This site on a RelE/ParE family toxin, from a type II toxin-antitoxin system, confronts a binder with mixed chemistry in a small space. An exposed strand edge offers backbone hydrogen bonds, a hydrophobic patch lies beside it, and the neighbouring helices carry glutamates interspersed with arginines. The binder is a nanobody. All structures and binding effects described here are computational predictions, not measurements.

Target sequence: MYSVELSQRAQKFLEKLDNHLRERIEERLRKLEENPVPKDVKFIDRANGYKVFRYRIGDYRTLYKVKESEKIVLIAKIDKRPRVYSK

Starting nanobody: DVQLVESGGGLVQPGGSLRLSCAASGFTSDNYVVGWFRQAPGKEREFIGAIIWRVGLKFYAVSEKGRFTISRDNSKNTLYLQMNSLRPEDTAVYYCAADESIQGFKNNPDYWGQGTLVTVSS

The two are predicted to dock like this:
Amino acid sequence: MYSVELSQRAQKFLEKLDNHLRERIEERLRKLEENPVPKDVKFIDRANGYKVFRYRIGDYRTLYKVKESEKIVLIAKIDKRPRVYSK
Amino acid sequence: DVQLVESGGGLVQPGGSLRLSCAASGFTSDNYVVGWFRQAPGKEREFIGAIIWRVGLKFYAVSEKGRFTISRDNSKNTLYLQMNSLRPEDTAVYYCAADESIQGFKNNPDYWGQGTLVTVSS
């Protein structure tokens, strides 16, 4: 079972959200404890030997690292992307 | 009312390990952040790390290098601090604290325990 940790950047982002959205994102991140690579994540790259994934939660995207030897999932960044208005 | 009671402090040799406990009670909501500070003699209080109580998400001080690990036992309402590879500069009073926000916790938490002394010495 993994420990899920928040970076400074992730902490600041969560503090800006209203309680409903924050709790919803937090609950989705909690699930990474049991399964750090769920089916709906995208492998992005490898940084300093750690696998880096992107996890979509509604209109939000989370970048996280899996530190396999330490059993840590580090939430590096959360952001909200503007919708594309091409349609 | 929120009450926090630390235990597990004591004398330990350099390189040793120690686990501190914080018995937490009286939470009136599910948005508490609960965590650890320490204060060495003549120094300011120093944030160590915390957990978002509802979901178990953790965060640590930027200066923390992975020697300290926070965990929780919800069946007993207890927060733990596992301290490994202890050094004399880790000698301090260790405090459990709580607040209803991450920023509030890091700045000036609303609730404090009494503290437990950890001495790292030969």

Numbering is sequential along each chain and follows no antibody scheme. At the start, the nanobody's CDR2 supplies most of the interface. Its Lys58 pairs backbone to backbone with target Val4 and Leu6, its Leu57 sits in the hydrophobic patch, and its Arg54 forms salt bridges with target Glu26 and Glu27. CDR3 reaches the helix bearing target Gln8, Gln11 and Glu15. Each variant is built on, and compared with, the working design, meaning the best so far. Substitutions are always in the nanobody.

The first variant, Gly56Glu with Lys106Gln, ranks far worse than the start. No reliable complex emerges, so only the old contacts offer clues. Gly56 in CDR2 grazes target Val4 and Glu33, where a glutamate could bring crowding and repulsion, while Lys106 in CDR3 hydrogen-bonds to target Gln8 and Gln11. Either substitution could be responsible.

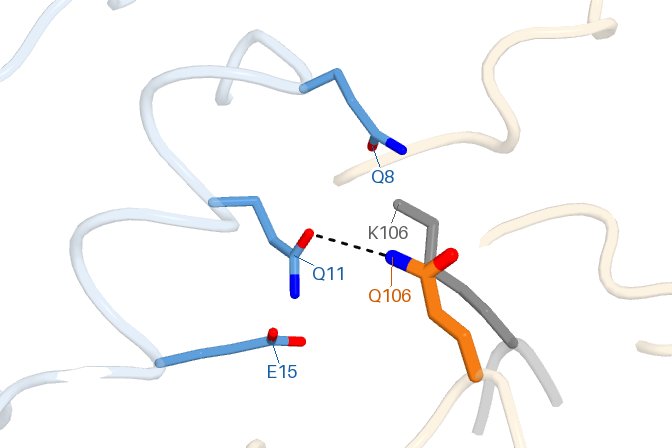
Lys106Gln beside target Gln8, Gln11 and Glu15, with the old side chain in gray, the new one in orange and target residues in blue. These views use one predicted model apiece and draw its polar contacts as dashes; the text goes by what most predictions agree on, which may be fewer bonds.

With Arg54Lys and Lys106Thr, computed binding goes down sharply, and the nanobody cannot be placed with confidence. Lysine keeps the charge of Arg54 but may not span target Glu26 and Glu27 as the broad guanidinium group does. Threonine is probably too short for the hydrogen bonds of Lys106.

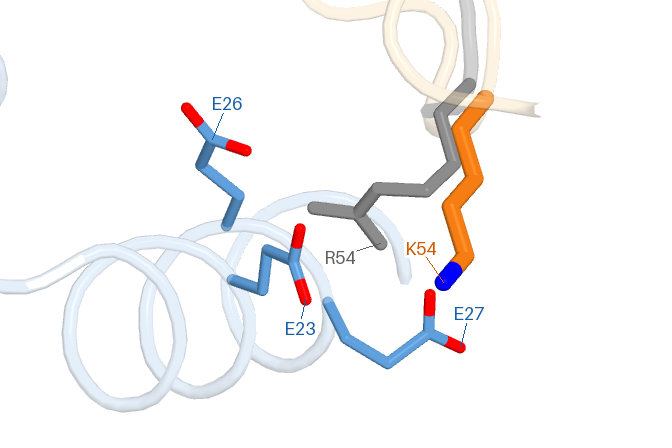
Arg54Lys beside target Glu23, Glu26 and Glu27.

Leu57Ile with Asp110Ser outperforms the start in silico by a wide margin and becomes the working design. Ile57 touches the same target residues as leucine (Val4, Leu6, Glu26 and Leu29), and binder Arg54 gains packing against target Glu27. Position 110 in CDR3 has no stable contact either way. A beta-branched residue may suit the strand pairing, and losing a negative charge may help near an acidic surface, but the contacts alone do not explain so large a gain.

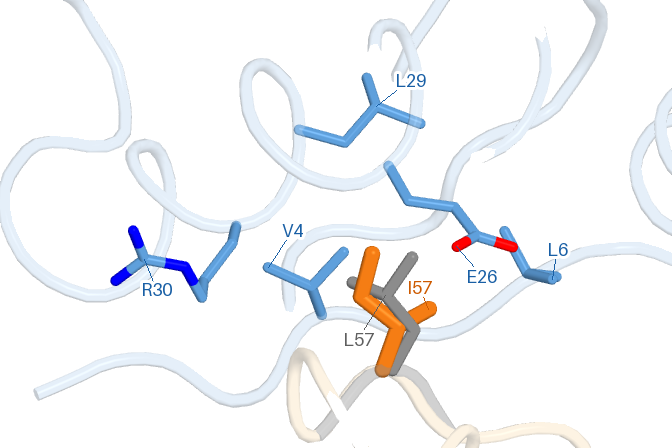
Leu57Ile among target Val4, Leu6, Glu26, Leu29 and Arg30.

A variant combining Ile52Tyr with the reversal Ile57Leu is predicted to bind far more weakly, with no dependable pose. Ile52 in CDR2 rests against target Glu26, where a ring may not fit. Since leucine at 57 supports a complex in the start, the tyrosine probably contributes to the loss.

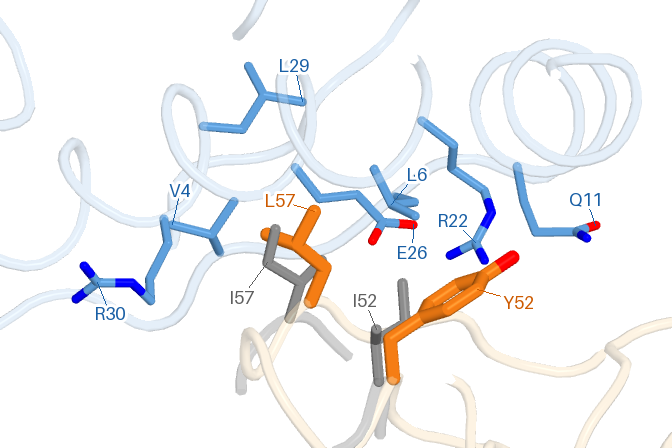
Ile57Leu and Ile52Tyr with target Val4, Leu6, Arg22, Glu26 and Leu29.

Val55Thr with Gln103Arg ranks about the same as the working design and is not kept. Threonine, close to valine in shape, preserves the packing against target Glu26, Glu27 and Arg30. In CDR3, Arg103 lies against target Glu15 as glutamine does, without forming a salt bridge.

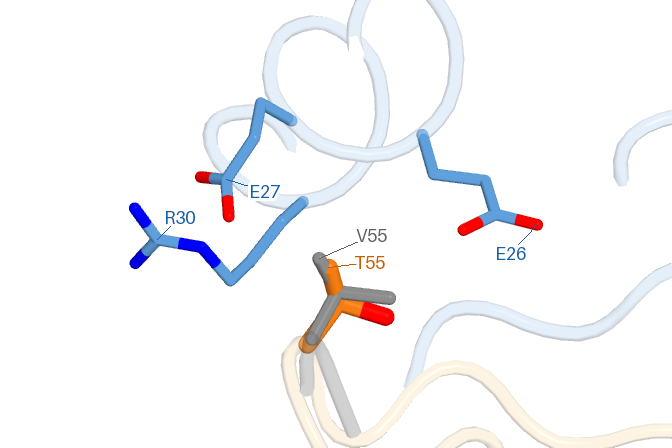
Val55Thr against target Glu26, Glu27 and Arg30.

Val55Tyr and Gly56His together underperform in silico. Tyr55 extends its packing to target Glu23, and His56 meets target Arg30. However, binder Arg54 loses its salt bridge to target Glu26 and its packing against Glu23 and Glu27. The larger side chains appear to gain their contacts at the expense of a more valuable neighbour.

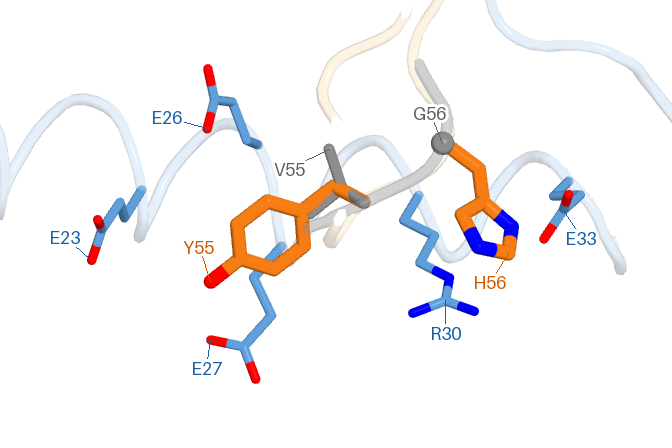
Val55Tyr and Gly56His near target Glu23, Glu26, Glu27, Arg30 and Glu33.

Ile52Trp with Lys106Ile ranks far worse and yields no trustworthy complex. Tryptophan, like tyrosine, may be too bulky beside target Glu26. In the working design, Lys106 hydrogen-bonds to target Gln11 and forms a salt bridge with Glu15, and an isoleucine side chain can do neither.

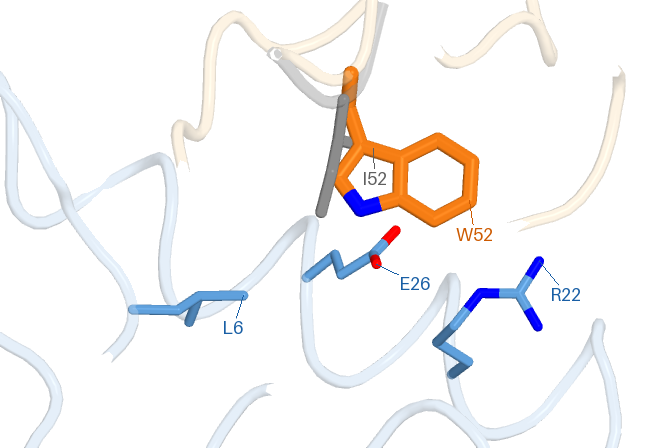
Ile52Trp near target Leu6, Arg22 and Glu26.

Ile57Lys and Gln103Ser send computed binding steeply down, leaving the pose uncertain. The likelier cause is a charge placed in the patch formed by target Val4, Leu6 and Leu29, where it would have to shed water. Serine may also give up the contact of Gln103 with target Glu15.

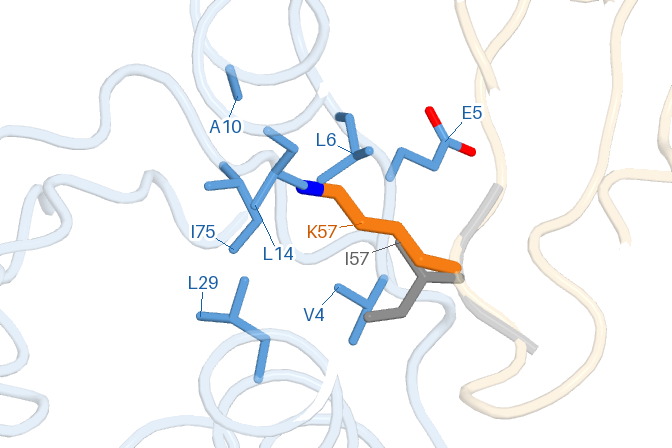
Ile57Lys, laid onto the earlier design's pose, among target Val4, Leu6, Leu14 and Leu29.

The variant with Arg54Asp and Ile102Tyr is predicted to bind much more weakly, and it docks differently. Asp54 now forms a salt bridge with target Lys77 and touches Arg9, while position 102 leaves target Glu15 for Ile44 and Asp45. Repulsion between the aspartate and target Glu26 and Glu27 plausibly disfavors the original pose, and the new contacts do not compensate.

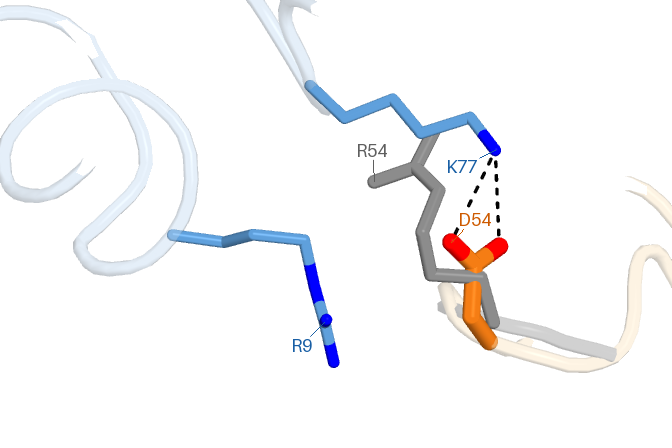
Arg54Asp near target Arg9 and Lys77, with the old binder laid onto the new pose.

Arg54Tyr with Lys58Tyr underperforms heavily in silico, and no clear binding mode remains. Tyrosine cannot replace the salt bridges of Arg54. At 58, it could in principle keep the backbone pairing but may disturb the hydrogen bond to target Ser3. Both substitutions also remove positive charge.

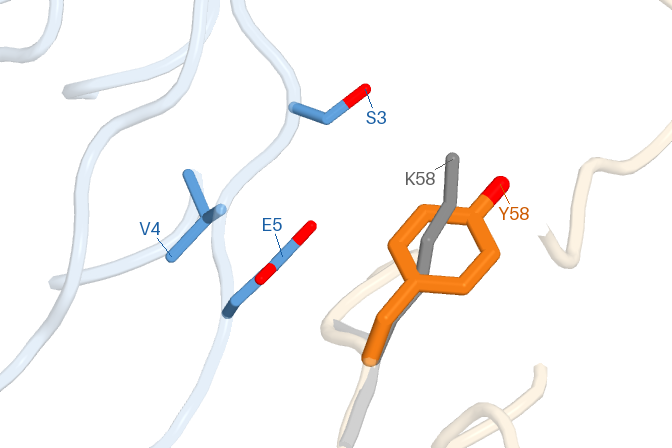
Lys58Tyr along target Ser3, Val4 and Glu5.

Computed binding goes down with Phe59Asn and Ile102Asp. Asn59 still touches target Leu6 and Gln11 and adds a hydrogen bond to the latter, but Asp102 hardly reaches target Glu15, whose charge it shares. Binder Tyr60 and Val62 lose contacts with target Gln8, and binder Lys106 loses its hydrogen bond to Gln11. Polar replacements seem to loosen this side of the interface.

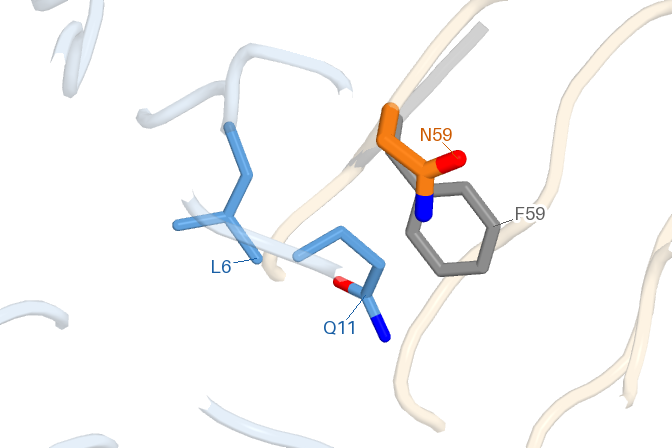
Phe59Asn beside target Leu6 and Gln11.

Arg54Leu with Ile57Thr ranks far worse, without a credible pose. Leucine offers no charge to target Glu26 and Glu27. Threonine keeps the branching of Ile57 but brings a hydroxyl and less nonpolar surface to the hydrophobic patch, so both substitutions may be costly.

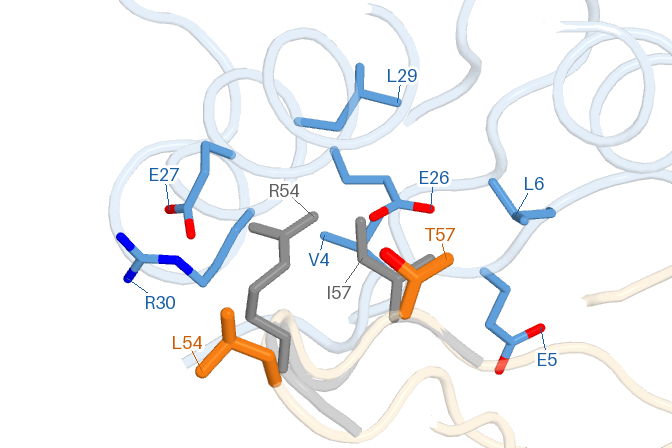
Ile57Thr and Arg54Leu, laid onto the earlier design's pose, with target Val4, Leu6, Glu26, Glu27 and Leu29.

With Lys58Ser and Lys106Thr, the nanobody is predicted to bind more weakly. Ser58 keeps the backbone pairing but loses the hydrogen bond to target Ser3, and Thr106 only brushes target Gln11 and Glu15. Binder Ile102 gains contact with Gln11, while binder Tyr60 loses its backbone hydrogen bond to target Gln8. Because the pose survives Lys106Thr here, Arg54Lys may have contributed to the earlier collapse, although the backgrounds differ.

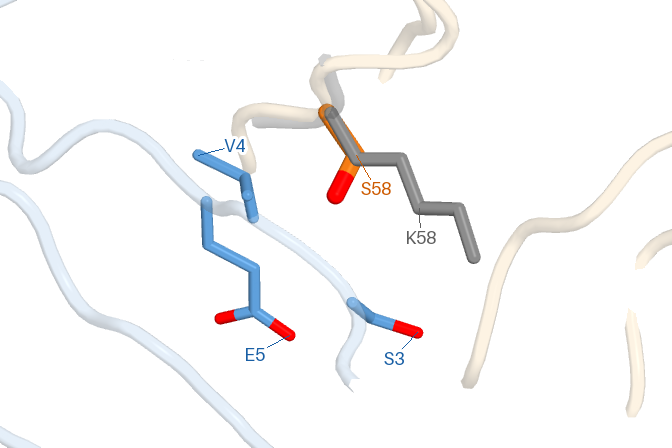
Lys58Ser along target Ser3, Val4 and Glu5.

Asp30Asn with Ile102Met ranks better, and both substitutions enter the working design. Where Ile102 touches only target Glu15, the longer, flexible methionine also reaches Leu6, Gln11 and Leu14, extending the hydrophobic contact. Binder position 30, in CDR1, has no persistent contact before or after. The packing is the more evident explanation, though removing a negative charge may also help.

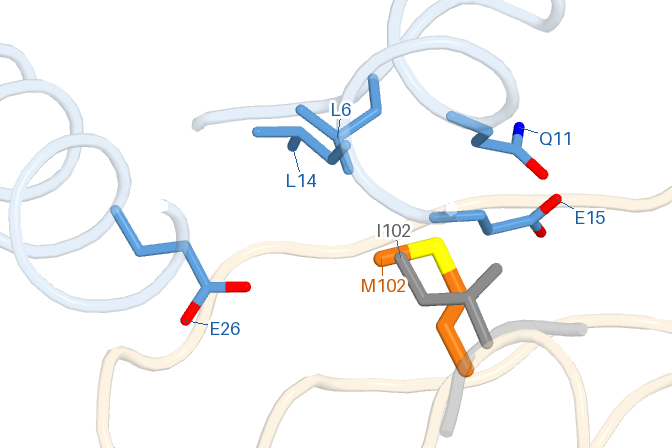
Ile102Met among target Leu6, Gln11, Leu14, Glu15 and Glu26.

With Glu100Arg and Gln103Lys, computed binding goes up, and this variant becomes the working design. Neither forms a salt bridge: position 100 remains without steady contact, and Lys103 merely skims target Glu15. Elsewhere, binder Asn31 gains a hydrogen bond to target Glu23 and binder Met102 reaches target Arg22, while binder Lys106 loses its salt bridge to Glu15. A more positive CDR3 may be drawn to the acidic site at longer range, or the loop may settle differently.

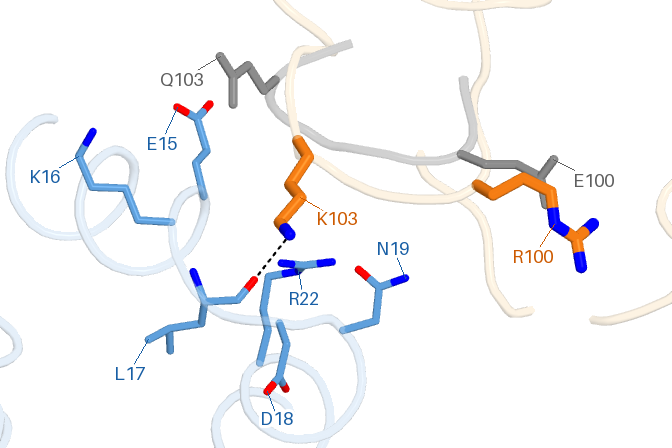
Gln103Lys and Glu100Arg near target Glu15, Lys16, Asp18 and Arg22.

Val55Glu with Ile57Met underperforms badly in silico. Glu55 sits close to the like-charged target Glu26. Binder Arg54 loses its salt bridges and binder Asn31 its hydrogen bond, although Lys106 regains its bridge to target Glu15. Met57 keeps the same partners as isoleucine, which points toward repulsion at 55 without clearing the methionine.

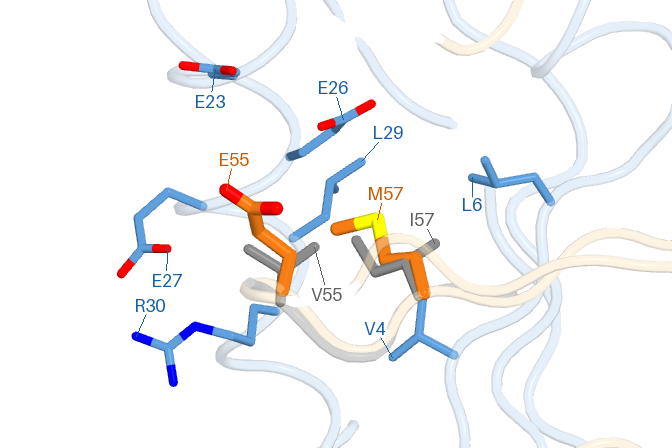
Ile57Met and Val55Glu with target Val4, Leu6, Glu26, Glu27, Leu29 and Arg30.

The variant carrying Lys58Gln and Phe59Leu is predicted to bind far more weakly. Gln58 retains the backbone pairing but not the hydrogen bond to target Ser3, and Leu59 touches target Gln11 but no longer Leu6. Binder Met102 slips away from target Arg22. The salt bridge from binder Lys106 to target Glu15 returns, but apparently cannot offset the thinner contact along the strand.

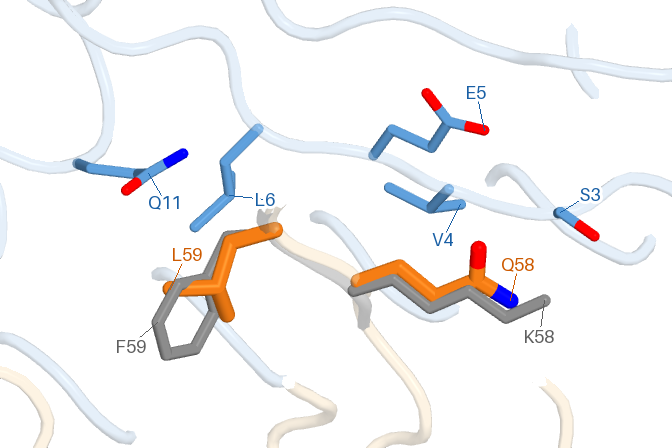
Lys58Gln and Phe59Leu with target Ser3, Val4, Glu5, Leu6 and Gln11.

Ile52Asn with Phe59Ile ranks worse. Asn52 makes only faint contact with target Glu26, and Ile59 trades target Leu6 for Gln8 while keeping Gln11. Binder Met102 also loses its packing against target Leu14, Glu15 and Arg22, suggesting that Ile52, Phe59 or both help to hold it in place.

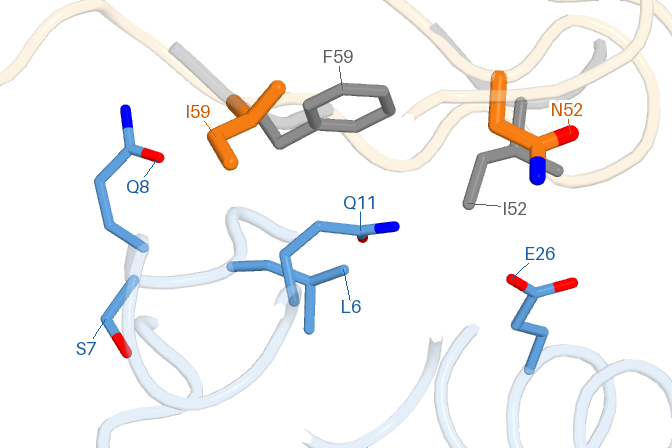
Phe59Ile and Ile52Asn with target Leu6, Gln8, Gln11 and Glu26.

The best design overall carries Asp30Asn, Leu57Ile, Glu100Arg, Ile102Met, Gln103Lys and Asp110Ser. It ranks far better than the start, and its interface is predicted with confidence.

Final nanobody: DVQLVESGGGLVQPGGSLRLSCAASGFTSNNYVVGWFRQAPGKEREFIGAIIWRVGIKFYAVSEKGRFTISRDNSKNTLYLQMNSLRPEDTAVYYCAADRSMKGFKNNPSYWGQGTLVTVSS

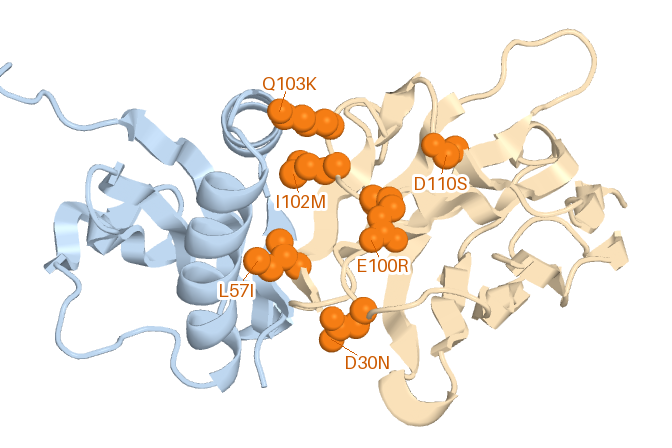
The final complex, with the target in pale blue, the binder in pale orange and side chains that differ from the start as orange spheres.

The predictions favor a binder whose CDR2 pairs with the target strand and grips the adjacent acidic helix. Because substitutions come in pairs, the preferences at single positions are inferences. On the helix side, they are arginine at 54 for target Glu26 and Glu27, isoleucine at 52, a small branched residue such as valine or threonine at 55, and glycine at 56. Along the strand, they are isoleucine at 57 for the patch of target Val4, Leu6 and Leu29, lysine at 58 for target Ser3, and phenylalanine at 59 to cover target Leu6 and Gln11. Framework Tyr60 and Val62 add contacts around target Gln8 but remain untested.

In CDR3, the predictions favor methionine at 102 reaching toward target Leu6 and Leu14, and lysine at 106 for target Gln11. Every improved variant also removes an acidic residue that has no steady contact, consistent with a preference for a more positive binder. The choices to avoid are acidic side chains facing the target's glutamates, large rings at 52 or around 55 and 56, polar or charged residues at 57, and anything that wins new contacts by displacing Arg54.